The target is a winged helix-turn-helix transcription repressor.

Target sequence: MSDTKIKDMFFTIPIKWVLDNNFKSGEFRLLLYIFSIADNEGEINKTIGMLASAIQEKESVISKYLKRLSELNYISVTPERTNSYNLYRKIKILKLFEE

Starting minibinder sequence: GEADDTLRLEGFAERMRSGGVPLLGAVVARRDGRAYAVVELRIGDREPFTVAFELSPSSLDPEEALAEASEVVDRMAEILLQ

Modelled complex:
Amino acid sequence: MSDTKIKDMFFTIPIKWVLDNNFKSGEFRLLLYIFSIADNEGEINKTIGMLASAIQEKESVISKYLKRLSELNYISVTPERTNSYNLYRKIKILKLFEE
Amino acid sequence: GEADDTLRLEGFAERMRSGGVPLLGAVVARRDGRAYAVVELRIGDREPFTVAFELSPSSLDPEEALAEASEVVDRMAEILLQ
């Protein structure tokens, strides 16, 4: 049992993103959540409501947070398949480790 | 050993919790010549989750790794408490 939790994770967050940026609390919570649940391809599929619940935020701000994270080139966000109730967002972590 | 290179950030989580940060625990883990700060958080209502940060290559010394991990977690707490 003494597994390190690193073996259960596919993507690590560059420390420079944390040390060198002025995230708002909600944006940072969303980024952390995305990294924690991304699949083997660095992708997640969630509705705005699911994201809001996961990070204890209002739905009205989640789209704004996603836009900001996308503008910083940390993620890309694509609308995906609409069901009769909700629109899913395909979120992909961008690998921008240049140094 | 695979899991034997894990160092705990003892007392670190308690300092963060007293400040209101939803941090459940943090460790420094080393594997394949790389060091990581592995942090468990409860953000949202139910399931804690884990994130990892790759530490600088120069942080392979245990004291340097703990210092860098502490800096990252302190910055995280600063952001989360806004």
């Amino acid at each position: 049992m003494s597994d390190t939790k690193i073996k259960d994770m596919f993507f690590t967050i560059p420390i420079k993103w944390v040390l060198d940026n002025n995230f708002k609390s909600g944006e940072f919570r969303l980024l952390l959540y995305i990294f924690s649940i991304a699949d083997n391809e660095g992708e997640i599929n969630k509705t705005i409501g699911m994201l809001a619940s996961a990070i204890q935020e209002k739905e009205s701000v989640i789209s704004k947070y996603l836009k900001r994270l996308s503008e910083l080139n940390y993620i890309s966000v694509t609308p995906e398949r609409t069901n009769s109730y909700n629109l899913y967002r395909k979120i992909k972590i961008l690998k921008l480790f240049e140094e | 050993g695979e899991a034997d290179d894990t160092l705990r950030l003892e007392g670190f989580a308690e300092r963060m919790r007293s400040g209101g940060v939803p941090l459940l625990g943090a460790v420094v883990a080393r594997r394949d010549g790389r060091a990581y700060a592995v942090v468990e958080l409860r953000i949202g209502d139910r399931e804690p989750f884990t994130v990892a940060f790759e530490l600088s290559p120069s942080s392979l010394d245990p004291e340097e790794a703990l210092a860098e991990a502490s800096e990252v977690v302190d910055r995280m707490a600063e952001i989360l408490l806004q």

All structures and outcomes here are computed rather than measured, with each effect judged by comparing predicted interfaces.

What happens when E68D shortens an acidic side chain in the binder's second helix? Predicted affinity falls sharply. Glu68 rests against the target's Ile15, whereas the Asp68 variant cannot be placed on the target with confidence. The charge is unchanged, so the likely difference is reach: glutamate's extra methylene offers a nonpolar surface for isoleucine to lean on.

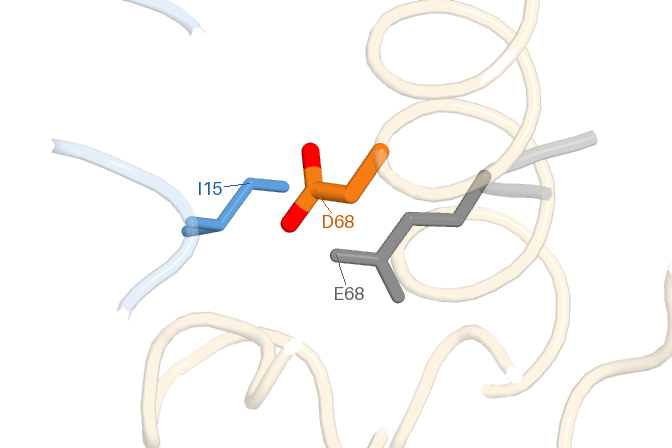
E68D beside the target's Ile15, with the old side chain in gray, the new one in orange and the target in blue. The close-ups each come from a single predicted structure, whose polar contacts are dashed; some don't hold up in repeat predictions, and the text doesn't count them.

How does the starting design respond to A52W, in its fourth strand? It is predicted to bind far worse. Ala52 touches the target's Met9 and forms a backbone-to-backbone hydrogen bond with its Ile13, while Trp52 yields no reliable complex. With the two main chains so close, there is probably little room for an indole ring.

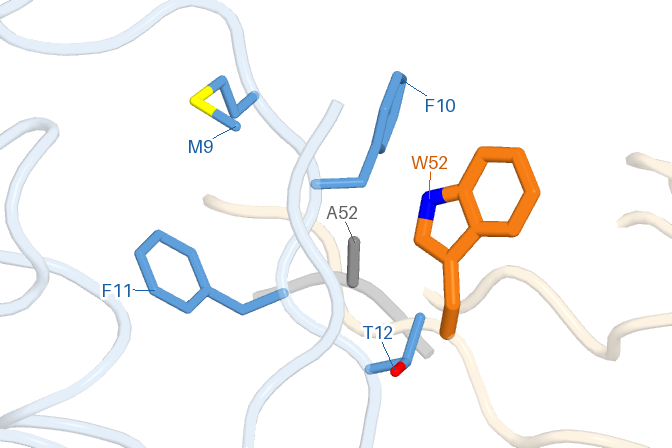
A52W with the target's Met9, Phe10, Phe11 and Thr12.

Does R31K, exchanging one positive residue for another in the second strand, make a difference? Predicted affinity stays about the same. Arg31 has no consistent partner on the target. Lys31 reaches the target's Ile6, and the binder's Val27 meets the target's Met1, but these additions bring no clear benefit, so the starting design is retained.

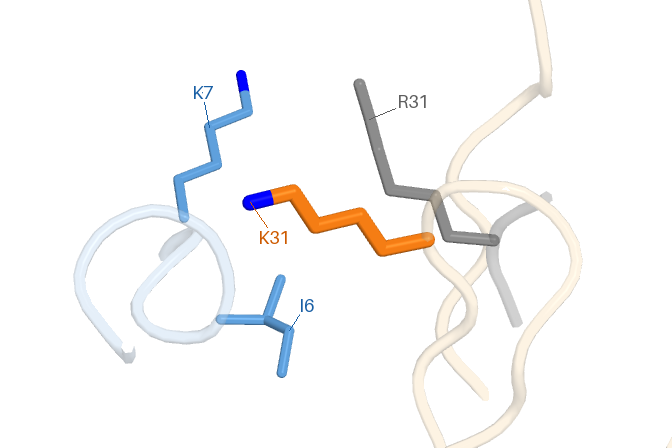
R31K with the target's Ile6 and Lys7.

What follows from G19P, which puts proline in a binder loop? The design ranks higher and becomes the best design so far, so later steps carry Pro19. Neither glycine nor proline here makes a lasting contact with the target, and the only change elsewhere is that the binder's Tyr36 leaves the target's Ile6. The contacts do not explain the gain, though proline may stiffen the loop in a useful shape.

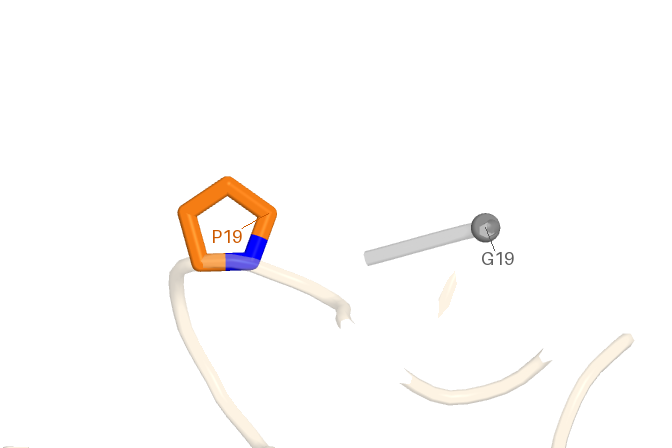
G19P, with the old binder laid onto the new pose and no target residue near enough to draw.

With Pro19 in place, what does L41H in the third strand do? The modelled interaction gets much weaker. Leu41 only grazes the target's Leu32, yet with histidine the binder has no convincing position on the target. A polar ring may be a poor match for this hydrophobic spot, or it may upset the binder's own packing.

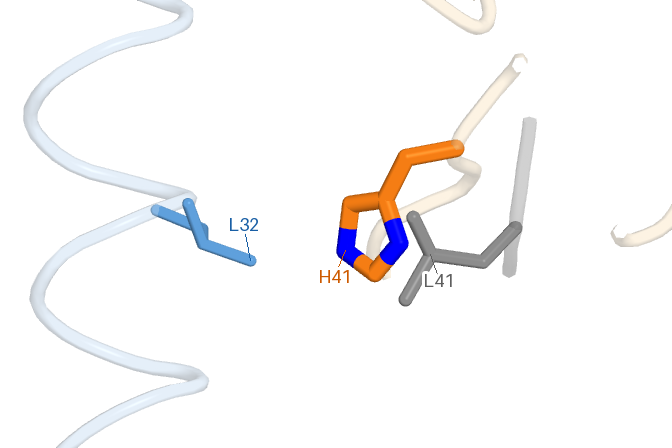
L41H next to the target's Leu32.

How does E54M fare, replacing a charge in the fourth strand with a flexible nonpolar chain? It ranks far below the best design so far. Glu54 lightly brushes the target's Thr12, Ile13 and Ile15, while Met54 forms a backbone hydrogen bond with Ile13 and lies against the target's Glu99. Other contacts appear too, but the binder's Arg46 loses its hydrogen bonds to the target's Ser53, and the binder's Ile43 parts from the target's Gln56. These loop losses, or the missing charge, may outweigh the gains.

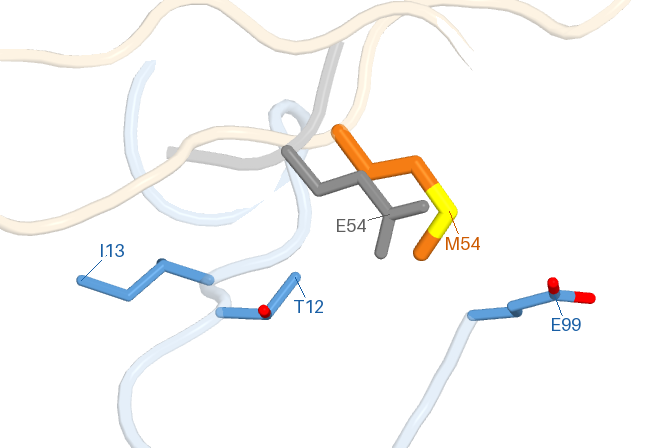
E54M with the target's Thr12, Ile13 and Glu99.

What is the effect of trimming a fourth-strand side chain with V51A? This mutation is expected to reduce affinity greatly. Val51 sits against the target's Leu32 and Ser36, and with alanine no dependable binding arrangement emerges. Valine's two methyl groups probably fill space against the target helix that alanine leaves empty.

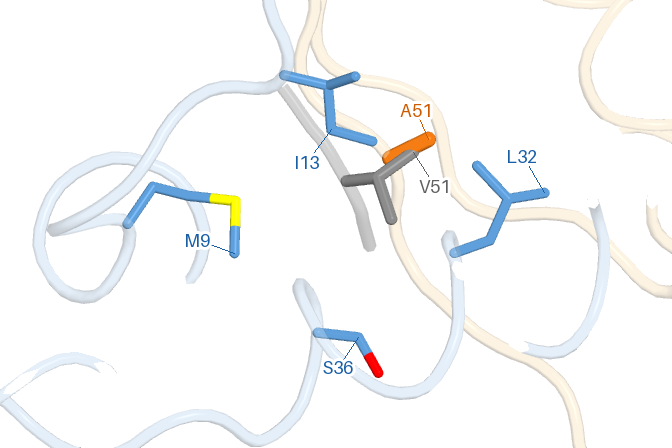
V51A laid onto the earlier design's pose, with the target's Met9, Ile13, Leu32 and Ser36.

What if R75D reverses a charge in the second helix? Predicted affinity drops steeply. Arg75 hydrogen-bonds to the target's Asn22 and to the backbone of its Val18 and Asn21, while lying along Val18 and Leu19. With Asp75, the binder's placement becomes uncertain. Aspartate is much shorter and cannot donate hydrogen bonds to backbone carbonyls as arginine can, which plausibly accounts for the drop.

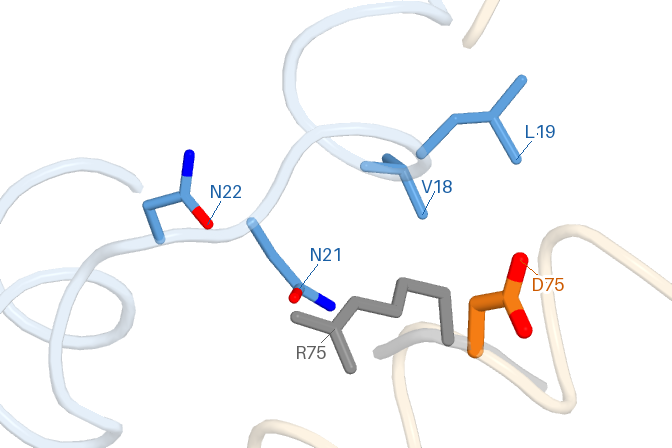
R75D among the target's Val18, Leu19, Asn21 and Asn22.

Where does I43W, a bulkier residue in the loop after the third strand, leave the design? It ranks lower. Ile43 nestles among the target's Arg29, Ile55 and Gln56, but Trp43 keeps only Arg29, although the binder's Arg46 picks up a contact with Gln56. The broad, flat ring seems unable to settle where the branched chain fits.

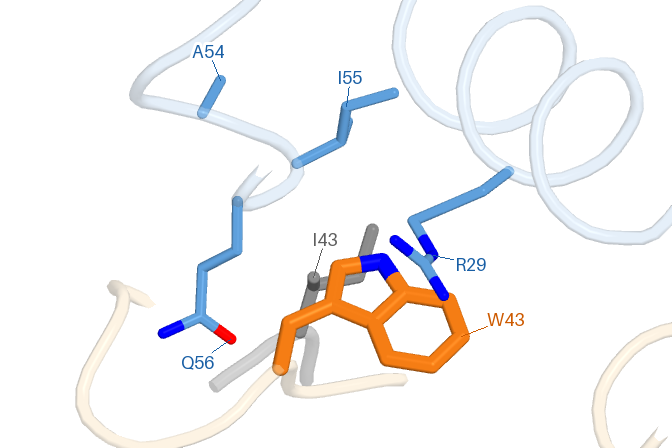
I43W with the target's Arg29, Ala54, Ile55 and Gln56.

What comes of V51P, which brings proline into the fourth strand? The variant is predicted to bind worse, though the loss is smaller than with alanine. Pro51 keeps valine's contact with the target's Leu32 but loses Ser36, and the binder's Phe53 now also reaches Leu32. Proline's ring may replace some of the nonpolar bulk that alanine lacks, without matching valine's shape or its preference for strands.

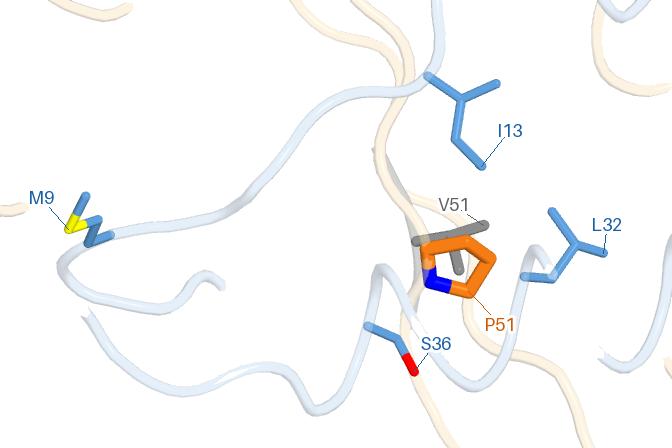
V51P with the target's Met9, Ile13, Leu32 and Ser36.

Does it matter if R34M removes a positive charge from the third strand? Yes, the modelled interaction gets weaker. Neither Arg34 nor Met34 holds a consistent contact with the target, so contacts offer no explanation. A longer-range electrostatic effect or a change within the binder is possible.

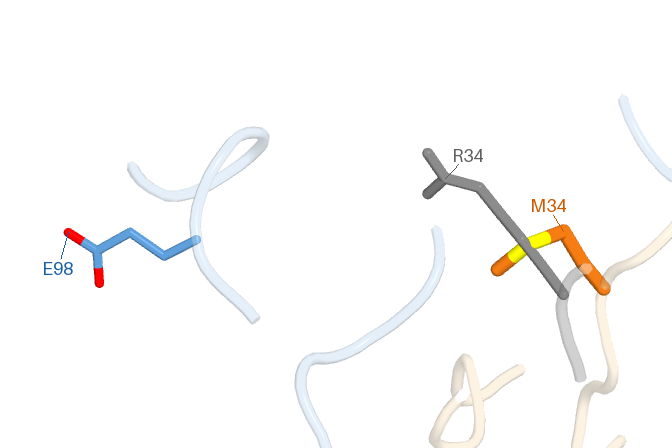
R34M and the target's Glu98.

How does a small polar residue do in the loop after the third strand, with I43T? Predicted affinity falls. Like tryptophan, Thr43 holds on to the target's Arg29 but loses Ile55 and Gln56, and a renewed contact between the binder's Tyr36 and the target's Ile6 does not compensate. Together, the two steps suggest that this site suits a medium-sized aliphatic side chain.

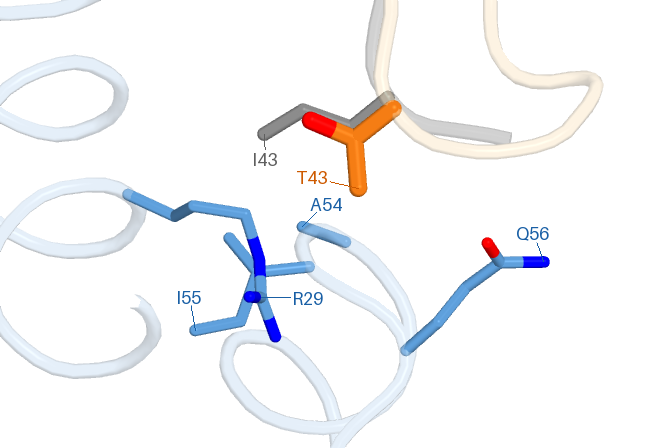
I43T with the target's Arg29, Ala54, Ile55 and Gln56.

What results when Y36Q swaps an aromatic ring for an amide in the third strand? The design ranks much lower. Tyr36 leans on the target's Thr12, and the glutamine variant gives no trustworthy model of the complex. The ring may supply a broad, rigid surface that a flexible polar chain cannot.

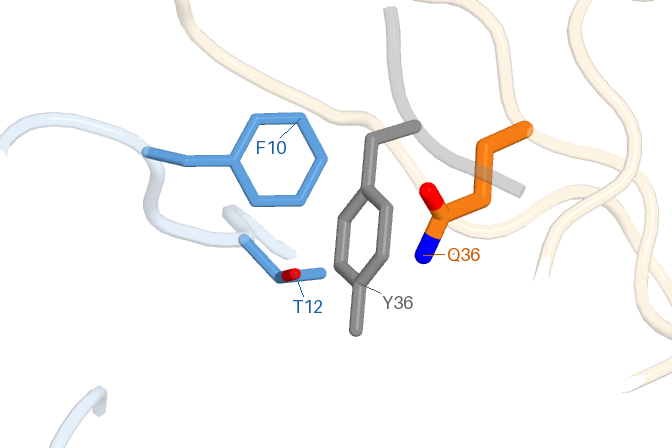
Y36Q with the target's Phe10 and Thr12.

What does G44D do by adding an acidic side chain to the loop after the third strand? It is expected to reduce affinity substantially. Gly44 just skims the target's Gln56, and Asp44 makes only glancing contact with Ala54 and Gln56. The larger changes are nearby: the binder's Ile43 loses Gln56, and its Arg46 loses its hydrogen bonds to the target's Ser53. Glycine may permit a backbone turn that positions both neighbours.

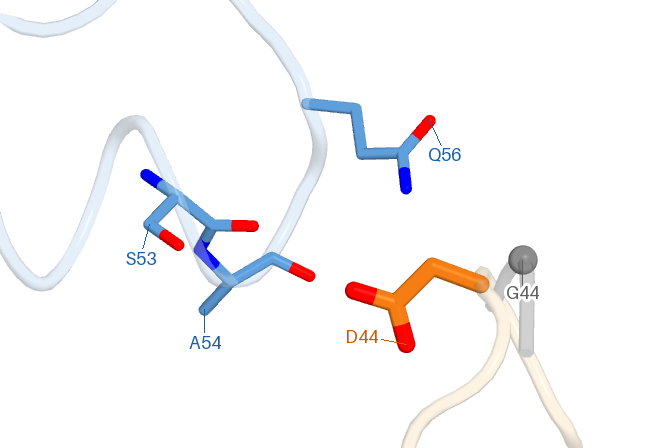
G44D with the target's Ser53, Ala54 and Gln56.

How does F49Y, adding a hydroxyl to a fourth-strand ring, compare with the best design so far? It is predicted to bind worse. Tyr49 meets the same target residues as Phe49, namely Leu32, Tyr33 and Ser36, but the binder's Arg46 loses both its hydrogen bonding and its packing with the target's Ser53. The longer, more polar side chain may displace the adjoining loop.

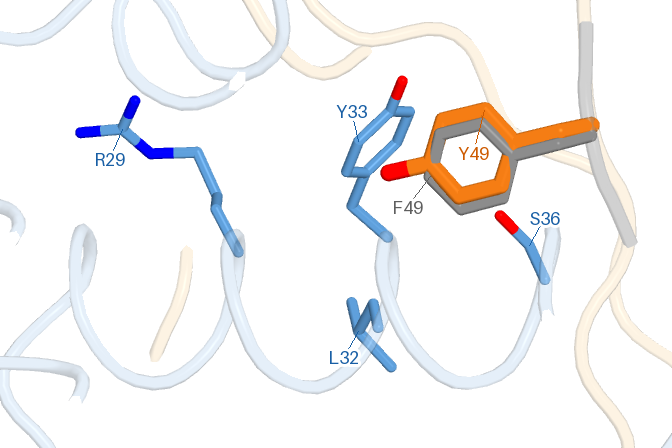
F49Y with the target's Arg29, Leu32, Tyr33 and Ser36.

How does F49I, a branched aliphatic residue at the same position, compare? Predicted affinity rises, and the mutation is kept. Ile49 retains the target's Leu32 and Ser36 but gives up Tyr33. The binder's Ile43 now touches Tyr33 instead of Gln56 and hydrogen-bonds through its backbone to the target's Arg29, while the backbone of the binder's Asp45 bonds to Gln56. The binder's Arg46 loses its bond to the backbone of the target's Ser53 but keeps the one to its side chain. A smaller residue at 49 may let the loop settle more snugly.

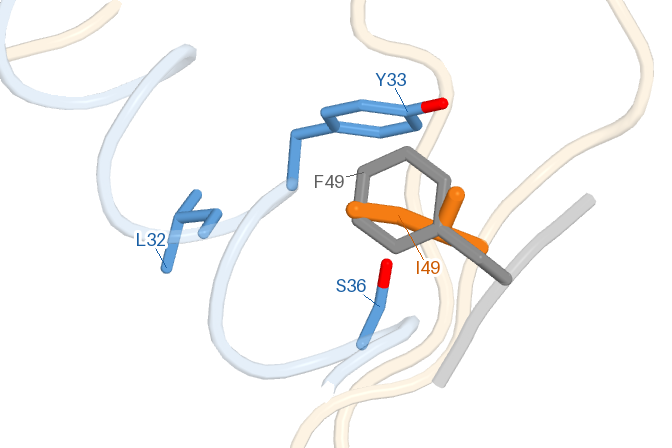
F49I with the target's Leu32, Tyr33 and Ser36.

The best design overall is G19P/F49I, which ranks far higher than the start.

Its sequence is: GEADDTLRLEGFAERMRSPGVPLLGAVVARRDGRAYAVVELRIGDREPITVAFELSPSSLDPEEALAEASEVVDRMAEILLQ

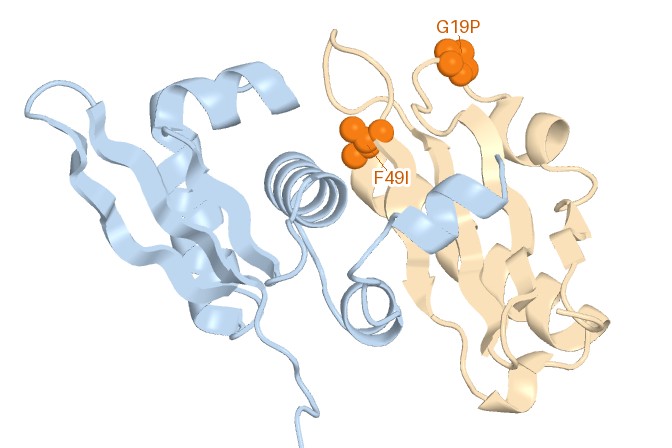
The final complex, with the target in pale blue, the binder in pale orange and the side chains of G19P/F49I as orange spheres.

What does this target want from a binder? The predictions favor a closely fitted hydrophobic face held by hydrogen bonds. On the binder's strands, that means branched Ile49 and Val51 against the target's Leu32 and Ser36, nonpolar Leu41 beside them, aromatic Tyr36 on the target's Thr12, and small Ala52 where the backbone pairs with the target's Ile13. In the second helix, long side chains are preferred: Glu68 to reach the target's Ile15, and Arg75 to bond with the backbone of its Val18 and Asn21. The binder's Phe53, Val72, Met76, Ile79 and Leu80 complete the modelled hydrophobic face, though no step tests them.

In the binder's loops, the predictions favor aliphatic Ile43 against the target's Arg29, Tyr33 and Ile55, glycine at 44, and proline at 19, away from the interface. They argue against large rings at binder positions 43, 49 and 52, shorter side chains at 51, 68 and 75, and the polar replacements tried at 36, 41 and 43. They also favor keeping the binder's charged Arg34 and Glu54 over methionine, even though these residues make little or no direct contact with the target.